The surface we are looking at is a mostly helical patch on 4a-hydroxytetrahydrobiopterin dehydratase from Bacteroidota. Two stretches of the chain form it, mixing leucine, alanine and methionine with charged side chains, and the binder that covers it is a nanobody of 115 residues. All the structures and effects I describe were computed, by predicting each complex and assessing its interface, and none was measured.

Here is the target: MYWNKEEEKISKEFTFKNFKEALNFVNQVGELAEAMNHHPDILLHDYKKVTISLTSHDKGHVTDRDHQLASKIDALV

And here is the starting nanobody, numbered sequentially along its chain: QVQLQESGGGLVQPGGSLRLSCAASGSIASFSLLGWYRQPPGKQREWVATILSSGIILYADSVKGRFAISRDNAKNTVYLQMNDLKPEDTAVYYCNAKSRDLDSWGQGTQVTVSS

In silico complex, binder last:
Amino acid sequence: MYWNKEEEKISKEFTFKNFKEALNFVNQVGELAEAMNHHPDILLHDYKKVTISLTSHDKGHVTDRDHQLASKIDALV
Amino acid sequence: QVQLQESGGGLVQPGGSLRLSCAASGSIASFSLLGWYRQPPGKQREWVATILSSGIILYADSVKGRFAISRDNAKNTVYLQMNDLKPEDTAVYYCNAKSRDLDSWGQGTQVTVSS
């Protein structure tokens, strides 16, 4: 449960059992992002992997909103 | 604008249970996110539990397996069932309801877990 901290963003890669589970996770992240009005970059790749990247575009760096969304995304798995 | 009022807090022994209620002055069905937060003495407010309009339910690791969030749209009420309470659960508990244009908070209810 560890988010990589890079320059102006945080990111984490999640690996699932299969494509269907990865896609379901993407949809759940999407619903959470809409509810919080805060939208990550979402990359479904390599069949069953999803990389989530968060930053506050209006601020140009990571803020508490990013960490709050990250914590709730972690709770999805 | 929706007003939220928490109730059900109190003093309880370790291992005990409490059920918090959050009564809304209007419909909660329109909120995309309902949740509970808490502020322990001398600490920042921290997230506890969330229920999304879709029915997705999320918990902070510290309460997972002990707390249960639920909602009753007919009564415009959100609940937090707290079981196996520990001294570290002592805090003021706040209800939160969020939509696109609204972010409403209650005034809080005190929960104290002490011998």

At the start, the binder's CDR2 lay across both stretches. Its L52 rested on target E31 and L32, S54 hydrogen-bonded to E31, I56 met Q28, and L58 sat against L32, K72, A75 and L76. From CDR1, S32 and L33 touched target A35, while K98 of CDR3 reached M36. In the framework, Y37 hydrogen-bonded to target K72, and W47 covered S71, K72 and A75. Every replacement was made in the nanobody, and each mutant was built on the best design so far and compared with it.

The first mutant, R100K in CDR3, left predicted affinity essentially unchanged. Neither arginine nor lysine held a lasting contact with the target, so the positive charge was kept at a position with little apparent role. Binder K98 slipped off target M36 at no evident cost.

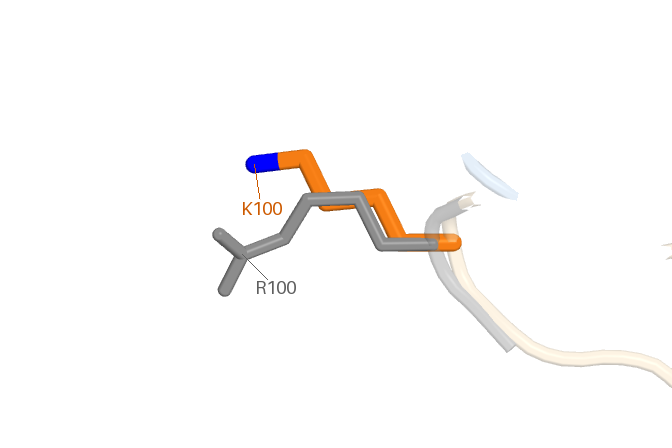
R100K, with no target residue near enough to draw; in the close-ups, the old side chain is gray, the new one orange and target residues blue. In every panel, a dashed line is a polar contact in that particular model; only those that persist from model to model count as bonds in the text.

With L58V in CDR2, predicted affinity again held level. The shorter valine kept target K72, A75 and L76 but no longer reached L32. Binder L52 picked up A35 and I56 picked up E31, while the S54 hydrogen bond and the K98 contact disappeared. Those gains and losses may have balanced.

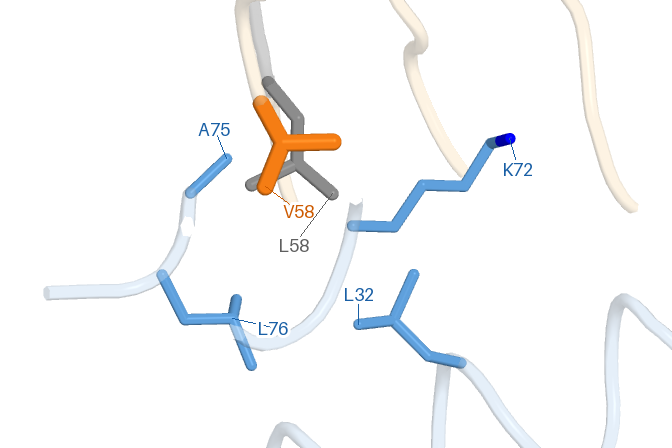
L58V with target L32, K72, A75 and L76.

Combining T50R, I56L and L58Y in CDR2 decreased predicted affinity sharply. Binder T50 had only grazed target K72, I56 had met Q28, and L58 had spanned both stretches, but the mutant could not be placed reliably on the target. Arginine and tyrosine both added bulk near K72, though this mutant could not tell us which replacement mattered.

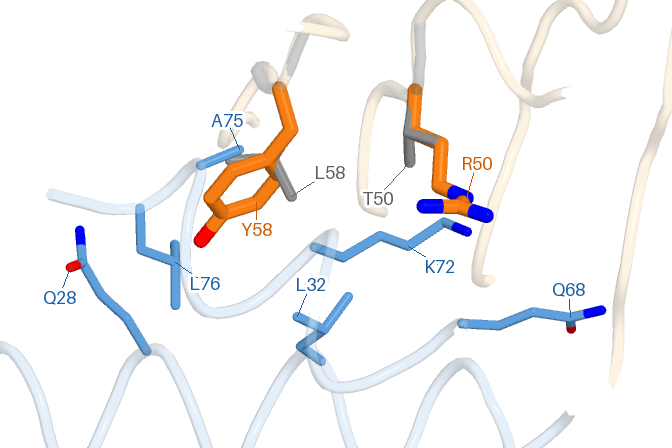
L58Y and T50R overlaid on the earlier pose, with target Q28, L32, Q68, K72, A75 and L76.

L58Y alone also brought a large decrease in predicted affinity, again with no dependable binding position. So this replacement was enough to do the damage. I would infer that the space leucine filled among target L32, K72, A75 and L76 could not take a broad, rigid ring.

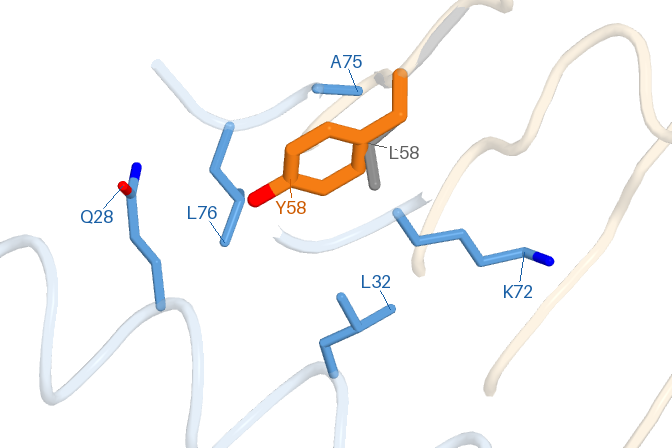
L58Y overlaid on the earlier pose, with target Q28, L32, K72, A75 and L76.

For L52R, also in CDR2, predicted affinity decreased steeply. Leucine had lain against target E31 and L32, whereas the arginine mutant had no trustworthy pose. You might expect arginine to pair with that glutamate, but a long, charged side chain probably fitted poorly where a compact, nonpolar one had been.

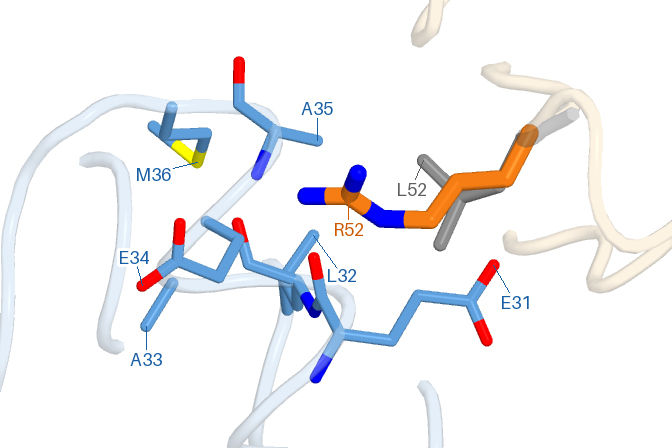
L52R overlaid on the earlier pose, with target E31, L32, A33, E34, A35 and M36.

S32R in CDR1 made no appreciable difference to predicted affinity. The arginine kept serine's contact with target A35 and added a salt bridge and a hydrogen bond to E34, the latter through that residue's backbone. Binder R100 also paired with E34, while K98 left M36. Exposed charge pairs compete with water, which may be why these brought no net benefit.

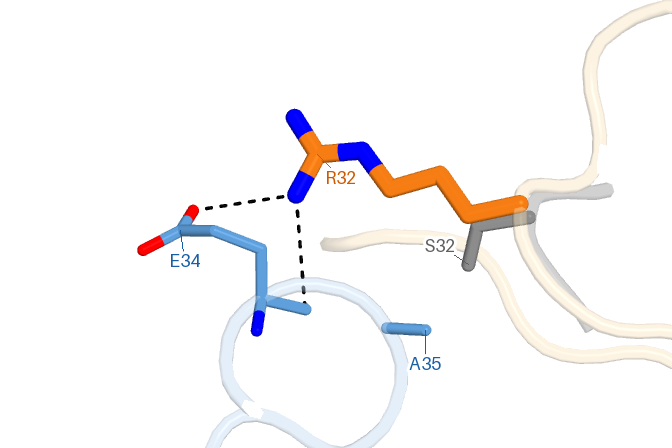
S32R with target E34 and A35.

Predicted affinity stayed about the same with L58M. Methionine touched target L32, K72, A75 and L76, just as leucine had. A flexible, nonpolar side chain of similar volume seemed able to do the same job.

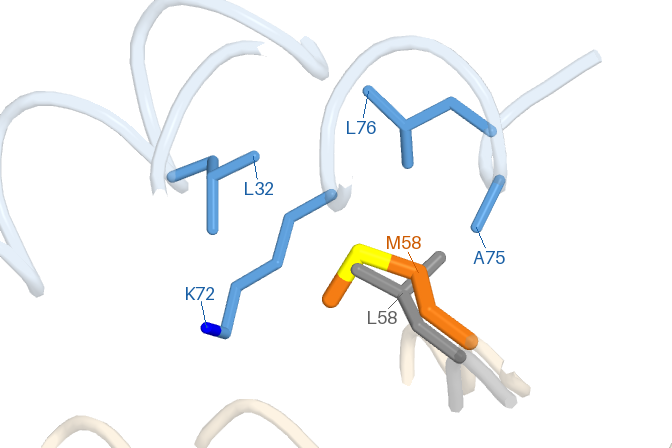
L58M with target L32, K72, A75 and L76.

The CDR2 mutant carrying S54D, L58Y and Y59D showed a large decrease in predicted affinity. Its placement was too uncertain to assign contacts. Binder S54 had hydrogen-bonded to target E31, which might repel an aspartate, and Y59 had merely brushed A75. But L58Y had been damaging by itself, so we could not judge either aspartate.

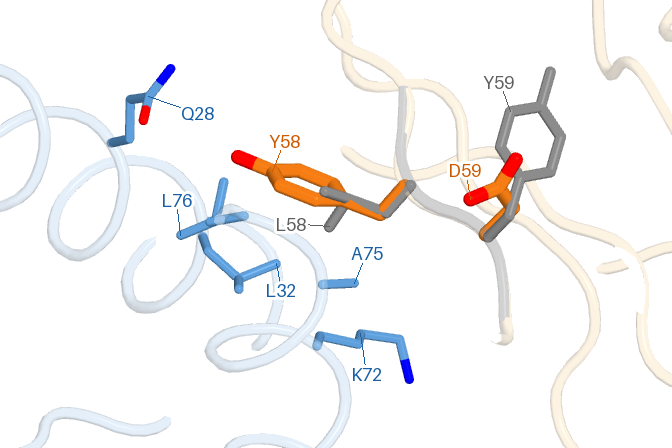
L58Y and Y59D overlaid on the earlier pose, with target Q28, L32, K72, A75 and L76.

Together, T50I, S53T and Y59R in CDR2 left predicted affinity roughly where it was. Isoleucine settled against target K72, which threonine had hardly reached. T53 hydrogen-bonded through its backbone to E31, where serine had held no contact, and R59 stayed as marginal to A75 as tyrosine. Binder W47 gained a hydrogen bond to target S71, and K98 lost M36. The contacts did not explain why a seemingly richer interface fared no better.

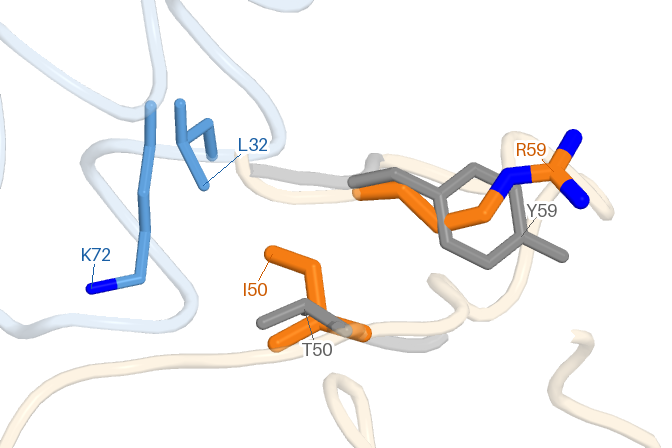
T50I and Y59R with target L32 and K72.

L58A decreased predicted affinity. Alanine retained target A75 but gave up leucine's contacts with L32, K72 and L76. Elsewhere, binder I56 gained E31 and K98 lost M36. A methyl group was probably too small to fill a space that valine, leucine and methionine had all served.

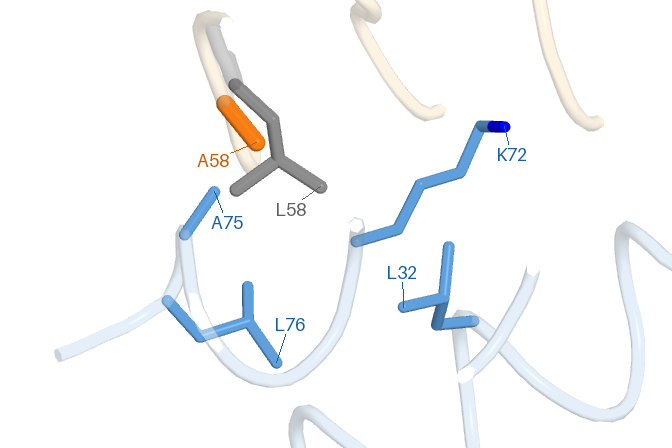
L58A with target L32, K72, A75 and L76.

When S32Y in CDR1 was joined by L58Q and Y59M in CDR2, predicted affinity decreased greatly. No credible pose emerged to compare with the old contacts of binder S32 on target A35, L58 on its nonpolar patch, and Y59 at the edge of A75. A polar amide at 58 was a plausible cause, but it was never tested separately. The starting nanobody remained the best design so far.

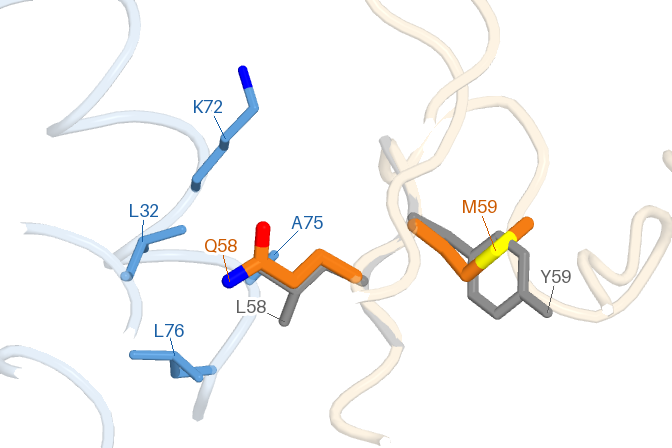
L58Q and Y59M overlaid on the earlier pose, with target L32, K72, A75 and L76.

The combination of I56L, L58V and Y59V in CDR2 increased predicted affinity. Where isoleucine had met only target Q28, L56 also reached E31 and L76. V58 kept K72, A75 and L76 while losing L32, and V59, like tyrosine, scarcely touched A75. Binder L52 gained A35, and framework K64 hydrogen-bonded to the backbone of A75, although the Y37 bond to K72 and the K98 contact with M36 were lost.

Since L58V alone had been neutral, the gain presumably needed at least one of its companions. The wider reach of L56 was an appealing explanation, but no mutant isolated it. All three replacements were carried forward as the best design so far.

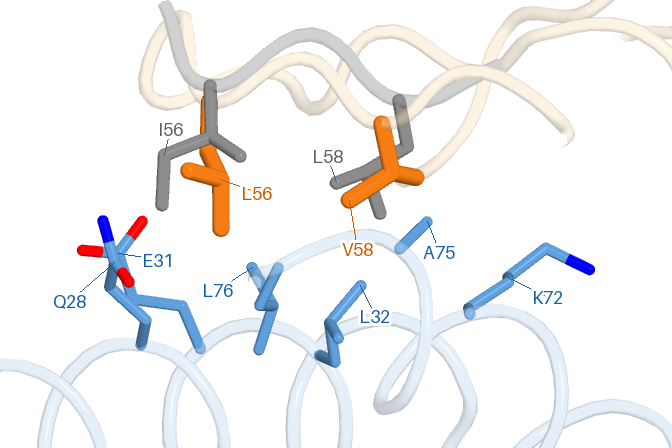
L58V and I56L with target Q28, E31, L32, K72, A75 and L76.

On that background, V58F produced a large decrease in predicted affinity. Valine had nestled against target K72, A75 and L76, and with phenylalanine the complex could no longer be modelled with confidence. Phenylalanine lacks tyrosine's hydroxyl, so the ring itself looked like the problem for both.

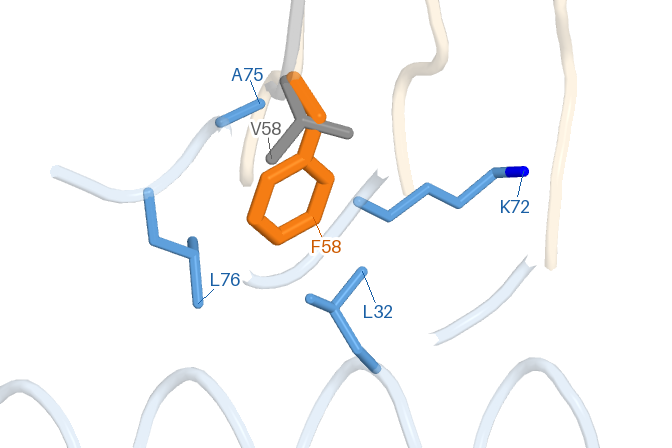
V58F overlaid on the earlier pose, with target L32, K72, A75 and L76.

Predicted affinity decreased with L33F in CDR1. Leucine by now touched target A35 and M36, and phenylalanine kept both while extending to K72. The contacts alone did not account for the decrease, though the larger ring may have fitted awkwardly.

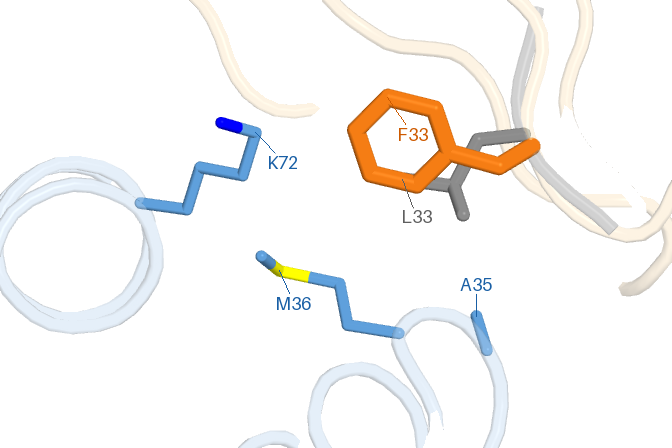
L33F with target A35, M36 and K72.

L52I in CDR2 gave an increase in predicted affinity. Isoleucine met the same target residues as leucine, E31, L32 and A35, while binder L56 traded its contact with E31 for one with L32. Branching closer to the backbone may have improved the fit while keeping the nonpolar character that arginine had lacked. This replacement joined the best design so far.

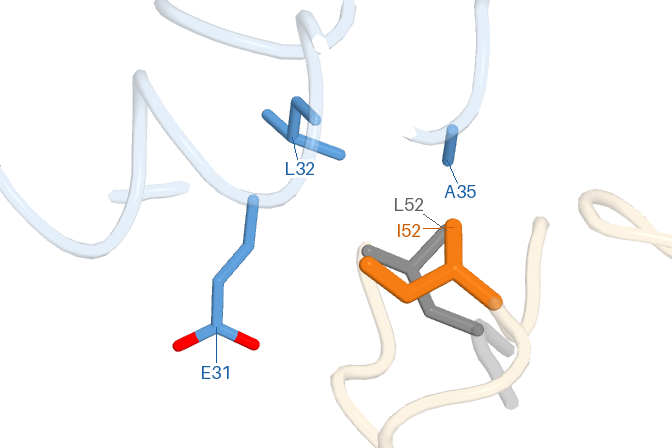
L52I with target E31, L32 and A35.

With K98E in CDR3, predicted affinity increased. Lysine had been making only a glancing contact with target Q68, whereas glutamate formed a salt bridge with R65. Binder L56 also regained E31. Reversing the charge plausibly replaced a repulsive neighbor of R65 with an attractive one, and the replacement was kept.

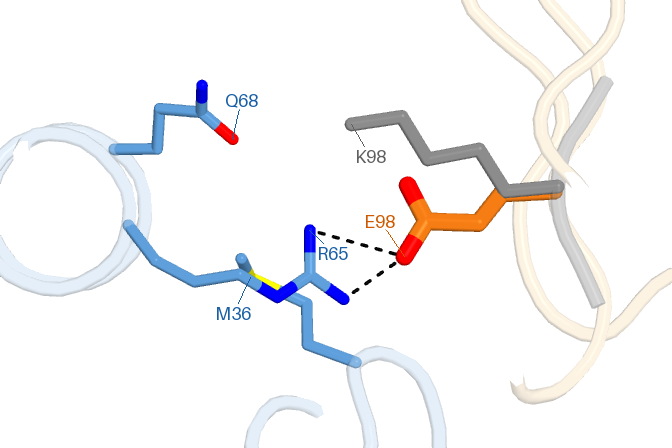
K98E with target M36, R65 and Q68.

That mutant was the best design overall. It carried L52I, I56L, L58V, Y59V and K98E, with a confidently modelled interface and a large increase in predicted affinity over the start.

Here is its sequence: QVQLQESGGGLVQPGGSLRLSCAASGSIASFSLLGWYRQPPGKQREWVATIISSGLIVVADSVKGRFAISRDNAKNTVYLQMNDLKPEDTAVYYCNAESRDLDSWGQGTQVTVSS

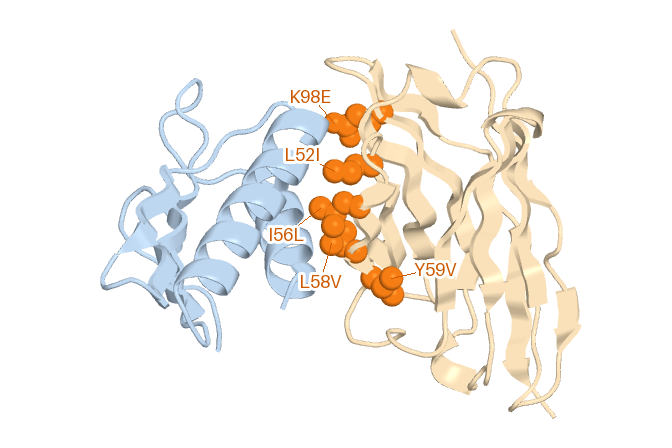
The whole final complex, with the target pale blue, the binder pale orange, and side chains that differ from the start as orange spheres.

So what does this target want? The predictions favored closely fitted, nonpolar side chains in CDR2, gathered around target L32, which binder positions 52, 56 and 58 all touched in the final complex. At 52, isoleucine did better than leucine. At 56, leucine reached from target Q28 to L76, though its benefit appeared only in combination. At 58, valine, leucine or methionine suited the space by target K72, A75 and L76.

Around that core, the final model placed binder S32 and L33 over target A35, with L33 also on M36, and T50 and W47 against K72. Binder S54 hydrogen-bonded to target E31, while S32 and K64 bonded to the backbones of A35 and A75, respectively. The favored charge change was glutamate at binder 98, facing target R65; added salt bridges to target E34 brought no net gain.

The predictions argued against aromatic rings or alanine at binder 58, arginine at 52 and phenylalanine at 33. On this surface, they favored the right size, shape and charge at each position over simply adding contacts.